The starting design is a nanobody modelled against a Saprospira response regulator, a protein with a CheY-like receiver domain and a helix-turn-helix DNA-binding domain.

Target sequence, which may cover only one domain: MQLLILGENKLVSETLVELLAEQSSLALAYLALPACASCWLNEQKEELRQTHIFIINTDNAYEKGVECLKTLRGAYPEAPIFVVDQHESPSLIALCAAAGANAYFSLSGSLNKLEQAISSCLINGQ

Starting nanobody: DVQLVESGGGLVQPGGSLRLSCAASESNFSEHLMAWYRQGPGEQRELVAVIGRRGTQNYADSVKGRFTISRDNAKNMVYLLMSNLRPEDTAVYYCNRFHGGPWGQGTQVTVSS

A model of the two together, with the target as the first chain:
């Protein structure tokens, strides 16, 4: 099982890597959000060959994050894709759900739920 | 309930230094990633620095090289040493766990000539 974190906010994204690396034998990677998600997807063969879980950090990158989400969902209809942001935004939550995110988590109040959701994917093979 | 008490803020000139302290009352303090946040005038609260359970430090680009986060797990304390302060560092500073929770009152830092 491999987990890929995509985000513009390096502090949040790198901290997520540290937090999640302590949970299990997950292989973790962090990359910046691409300017062109479809172009990036075609070029990222090695990182994506074994990726099973995606986390998109929308901090400082609302539009790029949602575009990446749509592109990934189009390419991977069944993949777990989660969104993380420092803040809660009802409009962003709704937009991410419509674009195909499995869940949205705010760092201010729901991060333990992200850890639980990842654990469920590992156990259930979802 | 977790209580967080921030202190050490004040008025300082550009280029000056301050050391912020955060006292946490949580019994499992050492098990959390701890962070400093700040909220400038008219802005949302933003993450500034994080310290991991084993002392790994991460910083926002705007403060890297000028701020140092540290922790003392025996005393349930987190610190932020701020140096070479700039007017844009003016904010209320808060500590909390990385994933947040109940907030303290914060401590005001004002950088002005």
């Amino acid at each position: 099982m491999q987990l890929l974190i995509l985000g513009e906010n390096k502090l949040v994204s790198e901290t997520l890597v540290e937090l999640l690396a302590e949970q299990s034998s997950l292989a973790l990677a962090y990359l910046a959000l691409p300017a062109c998600a479809s172009c990036w997807l075609n070029e990222q063969k090695e990182e994506l060959r074994q990726t099973h879980i995606f986390i998109i950090n929308t901090d400082n990158a609302y539009e790029k994050g949602v575009e990446c989400l749509k592109t990934l969902r189009g390419a991977y209809p069944e993949a777990p894709i989660f969104v993380v942001d420092q803040h809660e935004s009802p409009s962003l939550i709704a937009l991410c759900a419509a674009a195909g995110a499995n869940a949205y988590f705010s760092l201010s109040g729901s991060l333990n739920k992200l850890e639980q959701a990842i654990s469920s994917c590992l156990i259930n093979g979802q | 309930d977790v209580q967080l008490v921030e202190s050490g803020g004040g008025l300082v000139q550009p280029g000056g230094s301050l050391r912020l302290s955060c006292a946490a009352s949580e019994s499992n303090f050492s098990e959390h990633l701890m962070a400093w946040y700040r909220q400038g005038p008219g802005e949302q609260r933003e993450l500034v620095a994080v310290i991991g359970r084993r002392g790994t430090q991460n910083y926002a680009d705007s403060v890297k090289g000028r701020f140092t986060i540290s922790r003392d797990n025996a005393k349930n304390m987190v610190y932020l040493l701020m140096s070479n302060l700039r007017p844009e560092d003016t904010a209320v500073y808060y500590c909390n766990r990385f994933h947040g929770g109940p907030w303290g009152q914060g401590t005001q830092v004002t950088v002005s000539s």

Numbering is sequential along each chain and follows no antibody scheme. All structures, and every gain, loss or neutral effect reported here, are computational estimates.

In the nanobody's CDR2, Val50 rests on target Leu11 and Thr15, and Arg53 forms a salt bridge with target Glu22. In CDR3, Phe98 lies against target Thr15, Leu107 and Leu111, with His99 also on Leu111. Framework residues Gln44, Arg45 and Leu47 hold the target loop at Gln86 and His87, and Leu47 also meets target Leu11. Each design below alters the nanobody and is compared with the template, the best design so far.

The first design has threonine in place of Leu33 (CDR1), arginine in place of Tyr59 (CDR2) and asparagine in place of Gly101 (CDR3). The predicted result is a large loss in affinity. Leu33 originally grazes target Thr15 and Leu19, Tyr59 grazes target Leu11, and Gly101 has no lasting partner. The variant cannot be placed reliably, so the cause is unresolved.

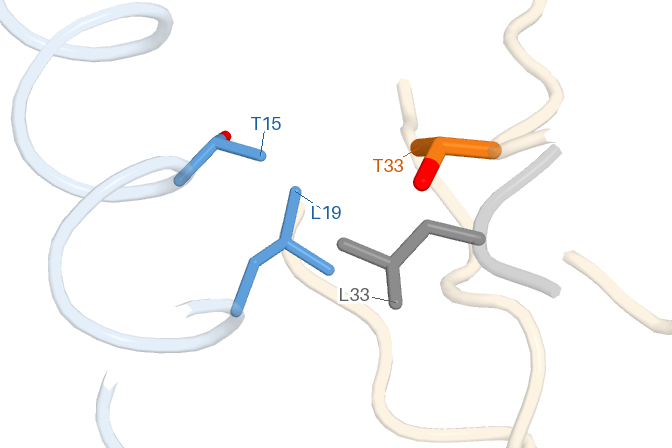
Threonine in place of Leu33 near target Thr15 and Leu19, with the old side chain gray, the new one orange and target residues blue. Only one of the repeated predictions is pictured each time, with dashes for its possible hydrogen bonds; some don't hold up in repeat predictions, and the text doesn't count them.

Histidine in place of Val50, when introduced into the template, appears strongly unfavorable to predicted binding. Valine fits against target Leu11 and Thr15, whereas histidine yields no dependable complex. A larger, polar ring probably suits this spot poorly.

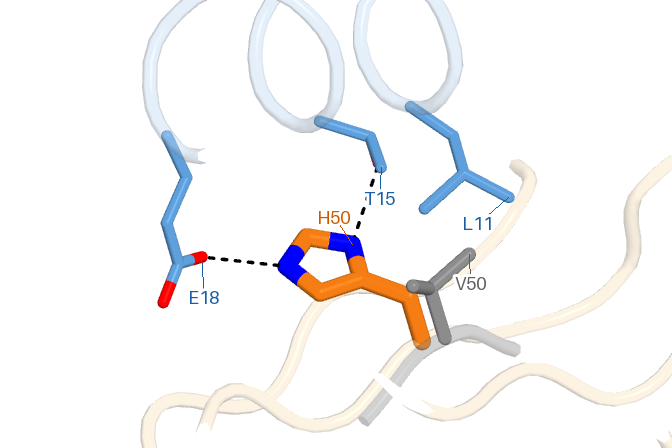
Histidine in place of Val50, with target Leu11, Thr15 and Glu18.

For phenylalanine in place of Val50, leucine in place of Tyr59 and threonine in place of His99, the computed effect is highly unfavorable. The model finds no convincing arrangement. Crowding at target Leu11 and Thr15 is plausible, as is lost contact with target Leu111, but the replacements cannot be separated.

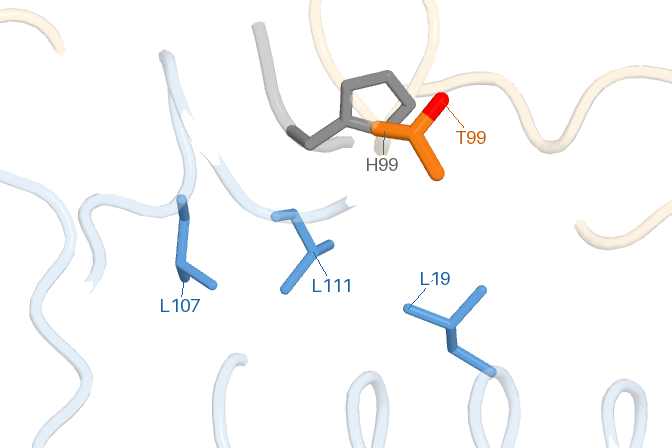
Threonine in place of His99, with target Leu19, Leu107 and Leu111.

Phenylalanine in place of Arg53, asparagine in place of Phe98 and threonine in place of Gly100 give an expected steep drop in affinity. No reliable placement emerges. The set removes both the charge paired with target Glu22 and the ring covering target Leu107 and Leu111, and either could matter.

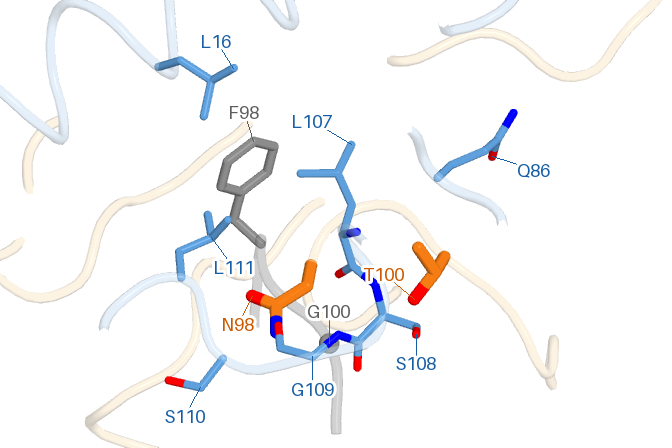
Asparagine in place of Phe98 and threonine in place of Gly100, with target Leu16, Gln86 and Leu107 to Leu111.

Phenylalanine in place of His99 seems favorable to predicted binding, and this design becomes the template. Histidine reaches only target Leu111, while phenylalanine also engages Leu16, Phe105, Ser106, Leu107 and Leu114. The nonpolar ring presumably fills this leucine-rich hollow better, although the nanobody's Phe98 gives up its own contact with Leu111.

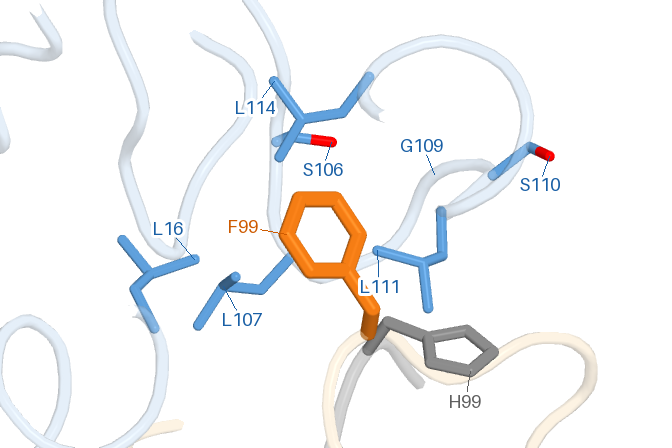
Phenylalanine in place of His99, with target Leu16, Leu107, Leu111 and Leu114.

With serine in place of His32, lysine in place of Arg54 and valine in place of Asn58, the modelled effect is unfavorable. Position 32 stays off the target, Lys54 brushes target Glu22, and Val58 sits more firmly than asparagine on target Leu11 and Glu14. The nanobody shifts, gaining salt bridges from Arg53 to target Glu115 and from Asp61 to target Lys10. Losing the framework's hold on target Gln86 and His87 may outweigh them.

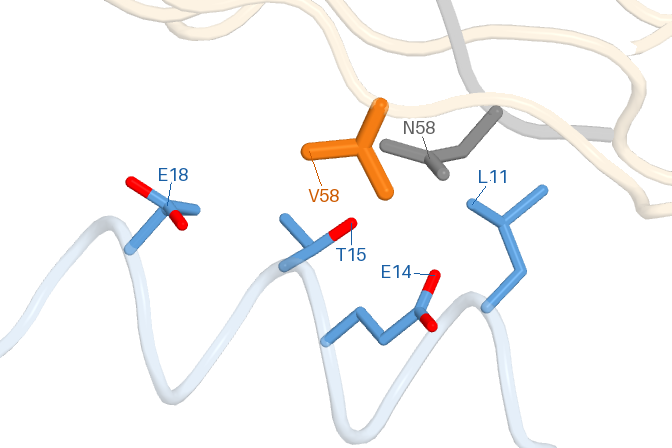
Valine in place of Asn58, with target Leu11, Glu14, Thr15 and Glu18.

The estimate for tyrosine in place of His32 is a large loss in affinity. Neither side chain touches the target consistently, so the contacts offer no explanation.

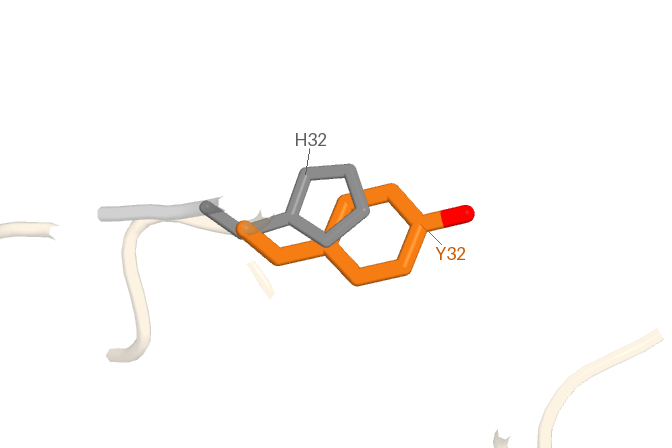
Tyrosine in place of His32, with no target residue near enough to draw.

Serine in place of Val50, isoleucine in place of Tyr59 and tryptophan in place of Phe98 together appear very damaging to predicted binding. The complex no longer models reliably. Serine offers less nonpolar surface to target Leu11, and tryptophan may be too large where Phe98 meets target Thr15, Leu16, Leu19 and Leu107, but neither is tested alone.

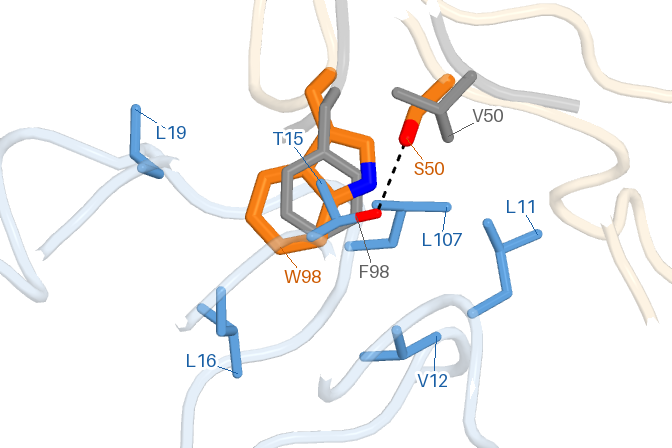
Tryptophan in place of Phe98 and serine in place of Val50, with target Leu11, Val12, Thr15, Leu16, Leu19 and Leu107.

For valine in place of Asn58 alone, the computed effect is strongly unfavorable. Valine presses on target Leu11, Glu14 and Glu18, which asparagine only skims. The nanobody again shifts, forming the salt bridges to target Glu115 and Lys10 while its framework releases target Gln86 and His87. In this template, closer local contact seems to cost more elsewhere than it gains.

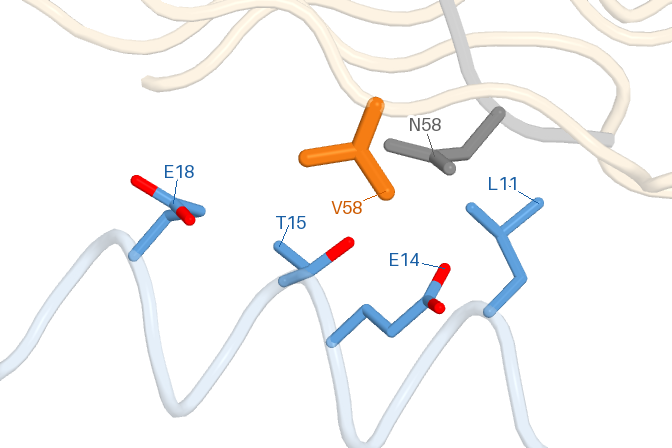
Valine in place of Asn58 as a single replacement, with target Leu11, Glu14, Thr15 and Glu18.

Lysine in place of Leu33, histidine in place of Val50 and alanine in place of Phe99 give a predicted large loss in affinity. No trustworthy complex results. His50 has already proved costly in the models, alanine would leave the target's hollow largely empty, and lysine puts a charge where leucine meets target Leu19.

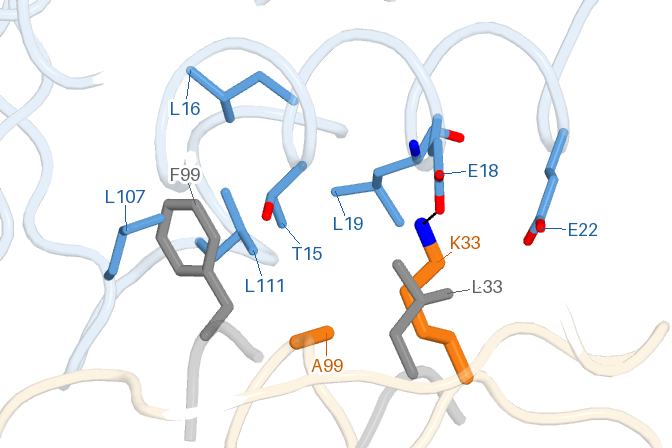
Alanine in place of Phe99 and lysine in place of Leu33, with target Leu16, Leu19, Leu107 and Leu111.

Histidine in place of Leu33, leucine in place of Gly52 and glutamate in place of Gly101 seem to favor predicted binding, and all are carried into the template. His33 keeps the contact with target Leu19, Leu52 leans on target Glu18 where glycine offers little, and Glu101 just reaches target Ser108. The nanobody's Asn58 gains a hydrogen bond to target Thr15, while Val50 leaves target Leu11. The added surface at position 52 may help, but the credit belongs to the set.

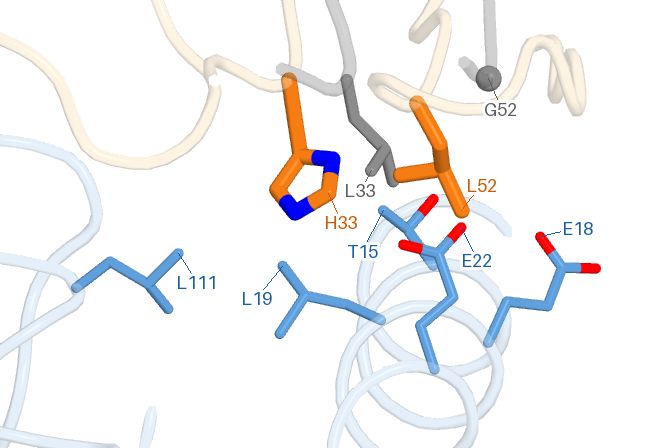
Histidine in place of Leu33 and leucine in place of Gly52, with target Thr15, Glu18, Leu19 and Glu22.

With isoleucine in place of Phe99, the modelled effect is highly unfavorable. Phenylalanine here spans target Ser106, Leu107, Ser110, Leu111 and Leu114, whereas isoleucine retains only Leu111. Hydrophobicity alone is apparently insufficient, and the shorter, branched side chain probably lacks the reach.

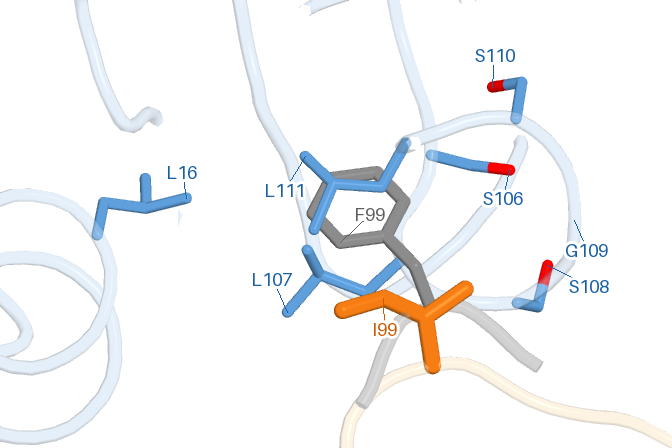
Isoleucine in place of Phe99, with target Leu16 and Ser106 to Leu111.

Glycine in place of His33, tyrosine in place of Phe99 and glutamate in place of Gly100 give an expected sharp fall in affinity. Position 33 loses target Leu19, and Tyr99 trades target Leu111 and Leu114 for Ser108 and a hydrogen bond to Gln86. Glu100 lacks the backbone hydrogen bond that Gly100 makes with target Leu107, and the nanobody's Asn58 loses its bonds to target Thr15 and Glu18. Any of these losses could contribute.

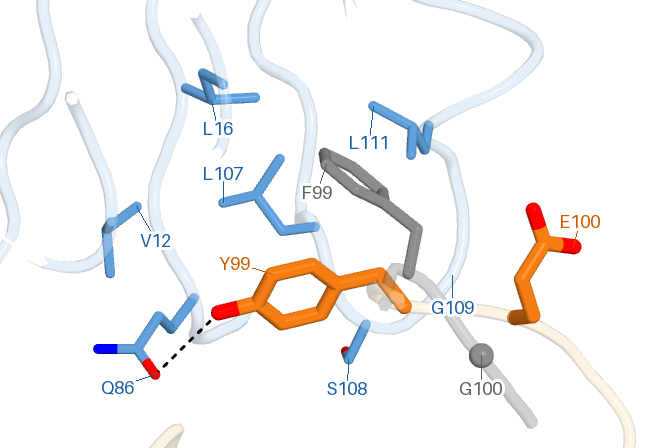
Tyrosine in place of Phe99 and glutamate in place of Gly100, with target Val12, Leu16, Gln86, Leu107 and Leu111.

Tyrosine in place of Phe98 appears inconsequential for predicted binding, and the template keeps phenylalanine. The ring stays on target Thr15, Leu19 and Leu107. A new hydrogen bond to the backbone of target Val12 may simply offset the lost contact with target Leu16.

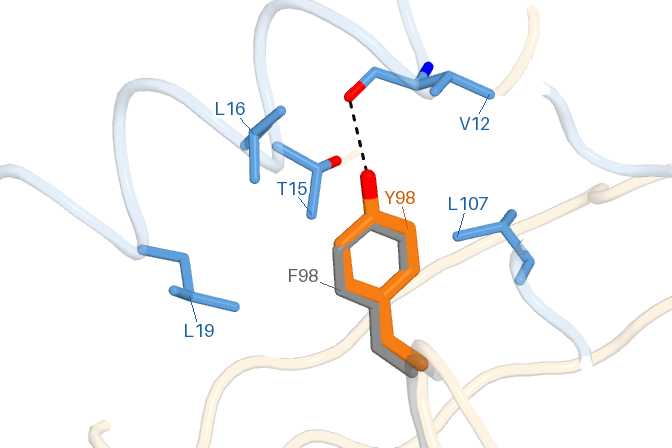
Tyrosine in place of Phe98, with target Val12, Thr15, Leu16, Leu19 and Leu107.

For valine in place of His33, valine in place of Asn58 and methionine in place of Phe99, the computed effect is favorable, making this the new template. Val33 only skirts target Leu19 and Leu111. Val58 exchanges hydrogen bonds for close contact with target Leu11, Glu14 and Glu18, and Met99 lies against target Val12, Gln86 and Leu107 instead of Leu111 and Leu114.

The nanobody shifts and its framework releases target Gln86 and His87, while Val50 regains target Leu11, Leu52 reaches target Glu22 and Arg53 pairs with target Glu115. Val58 accompanies a similar shift in the earlier, poorer designs, so its value seems to depend on the surrounding residues. Flexible methionine may suit the shifted position, though its contribution is not isolated.

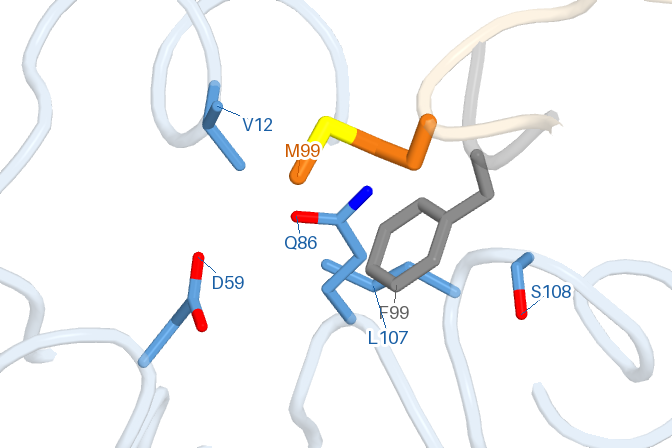
Methionine in place of Phe99, with the old binder laid onto the new pose, near target Val12, Asp59, Gln86, Leu107 and Ser108.

Histidine in place of Arg53, asparagine in place of Thr56 and isoleucine in place of Phe98 give a predicted large loss in affinity. His53 forfeits the salt bridge to target Glu115, and Ile98 keeps target Thr15 but loses Val12 and Leu111. Asn56 hydrogen-bonds to target Glu18, where threonine rests, and the nanobody's Arg54 pairs with target Glu22, but these additions apparently do not compensate.

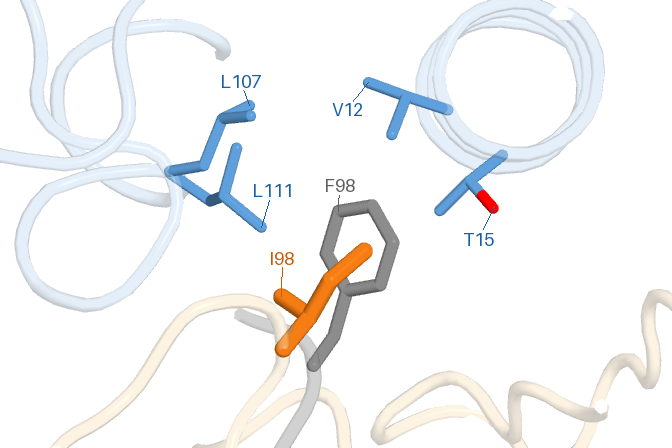
Isoleucine in place of Phe98 within the combined design, with target Val12, Thr15, Leu107 and Leu111.

Isoleucine in place of Phe98 on its own also seems strongly unfavorable to predicted binding. Its contact again shrinks to target Thr15, and the nanobody's Glu101 loses a hydrogen bond to target His87. Together with the neutral tyrosine result, this suggests that position 98 needs the breadth of a ring.

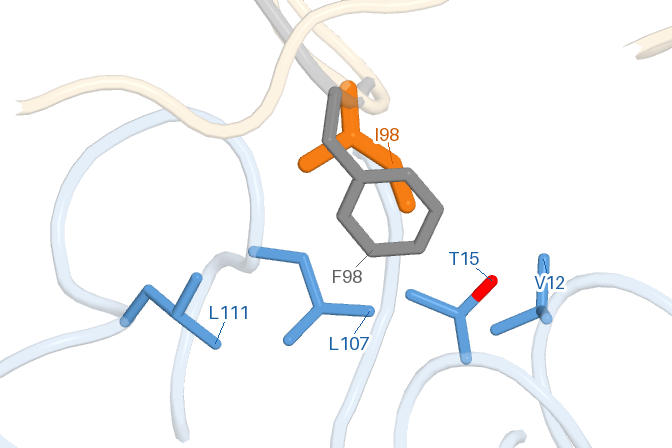
Isoleucine in place of Phe98 as a single replacement, with target Val12, Thr15, Leu107 and Leu111.

With tryptophan in place of Tyr59, the modelled effect is about neutral, and the template is unchanged. Either ring merely grazes target Leu11 and Glu14, so the extra bulk probably finds little to cover.

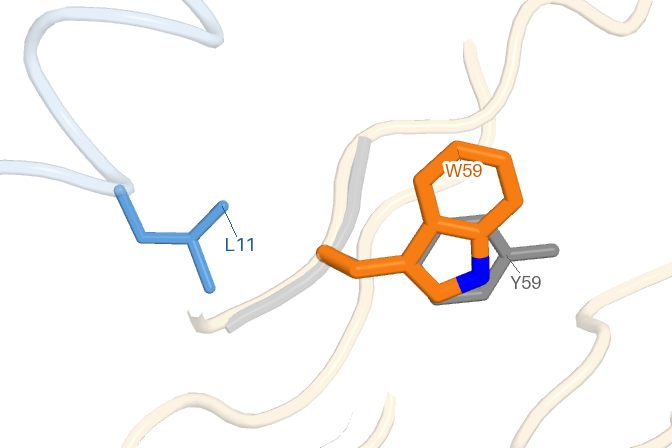
Tryptophan in place of Tyr59, with target Leu11.

The estimate for threonine in place of Met99 is a steep loss in affinity. Threonine meets only target Leu111, abandoning Val12, Gln86 and Leu107, and the nanobody's Val58 slips off target Glu14 and Glu18. Like isoleucine, it is probably too short for this position.

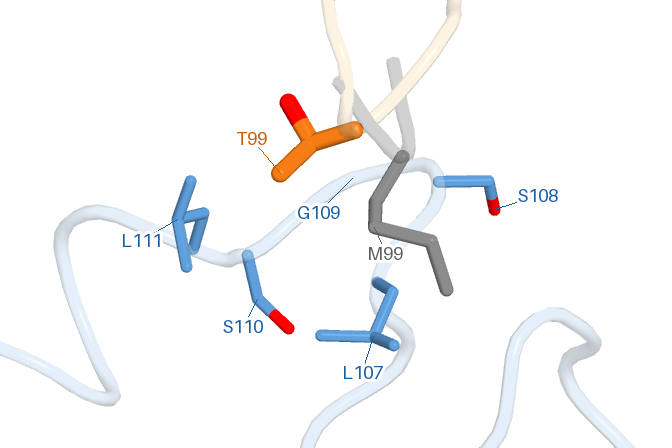
Threonine in place of Met99, with the old binder laid onto the new pose, near target Leu107 to Leu111.

The best design overall carries Val33, Leu52, Val58, Met99 and Glu101. It is predicted to bind far better than the starting nanobody, with a confidently modelled interface.

Final nanobody: DVQLVESGGGLVQPGGSLRLSCAASESNFSEHVMAWYRQGPGEQRELVAVILRRGTQVYADSVKGRFTISRDNAKNMVYLLMSNLRPEDTAVYYCNRFMGEPWGQGTQVTVSS

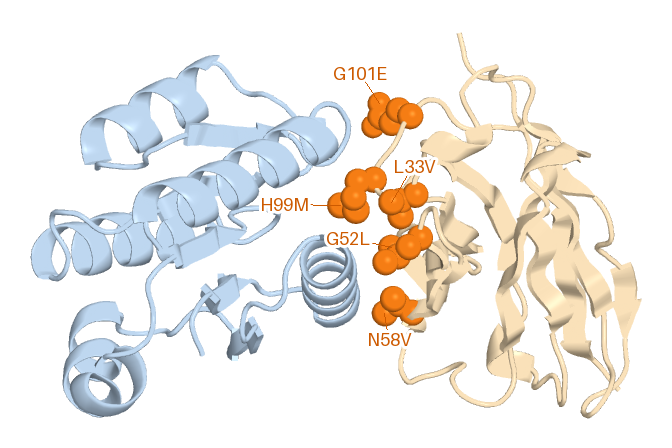
The whole final complex, with the target pale blue, the nanobody pale orange and side chains that differ from the start as orange spheres.

The predictions favor a binder that covers the target's helical face from Leu11 to Glu22 and the neighboring Leu107 and Leu111. In CDR3, they favor phenylalanine or tyrosine at position 98, against target Thr15, and a far-reaching nonpolar side chain at 99, either phenylalanine or, in the shifted arrangement, methionine. In CDR2, they favor compact valine at 50, which joins framework Leu47 on target Leu11. Leu52 and Val58 cover target Glu18, but both gain only within combinations. Around this core, the best model pairs Arg53 with target Glu115 and Asp61 with target Lys10, and hydrogen-bonds Glu101 to target His87, although its Lys64 lies near the like charge of target Lys10.

The predictions argue against isoleucine at 98, isoleucine or threonine at 99, histidine at 50, tyrosine at 32, and Val58 without supporting replacements. Every design that replaces Val50, Arg53 or Gly100 is predicted to bind much worse, although the evidence for the latter two comes only from combinations.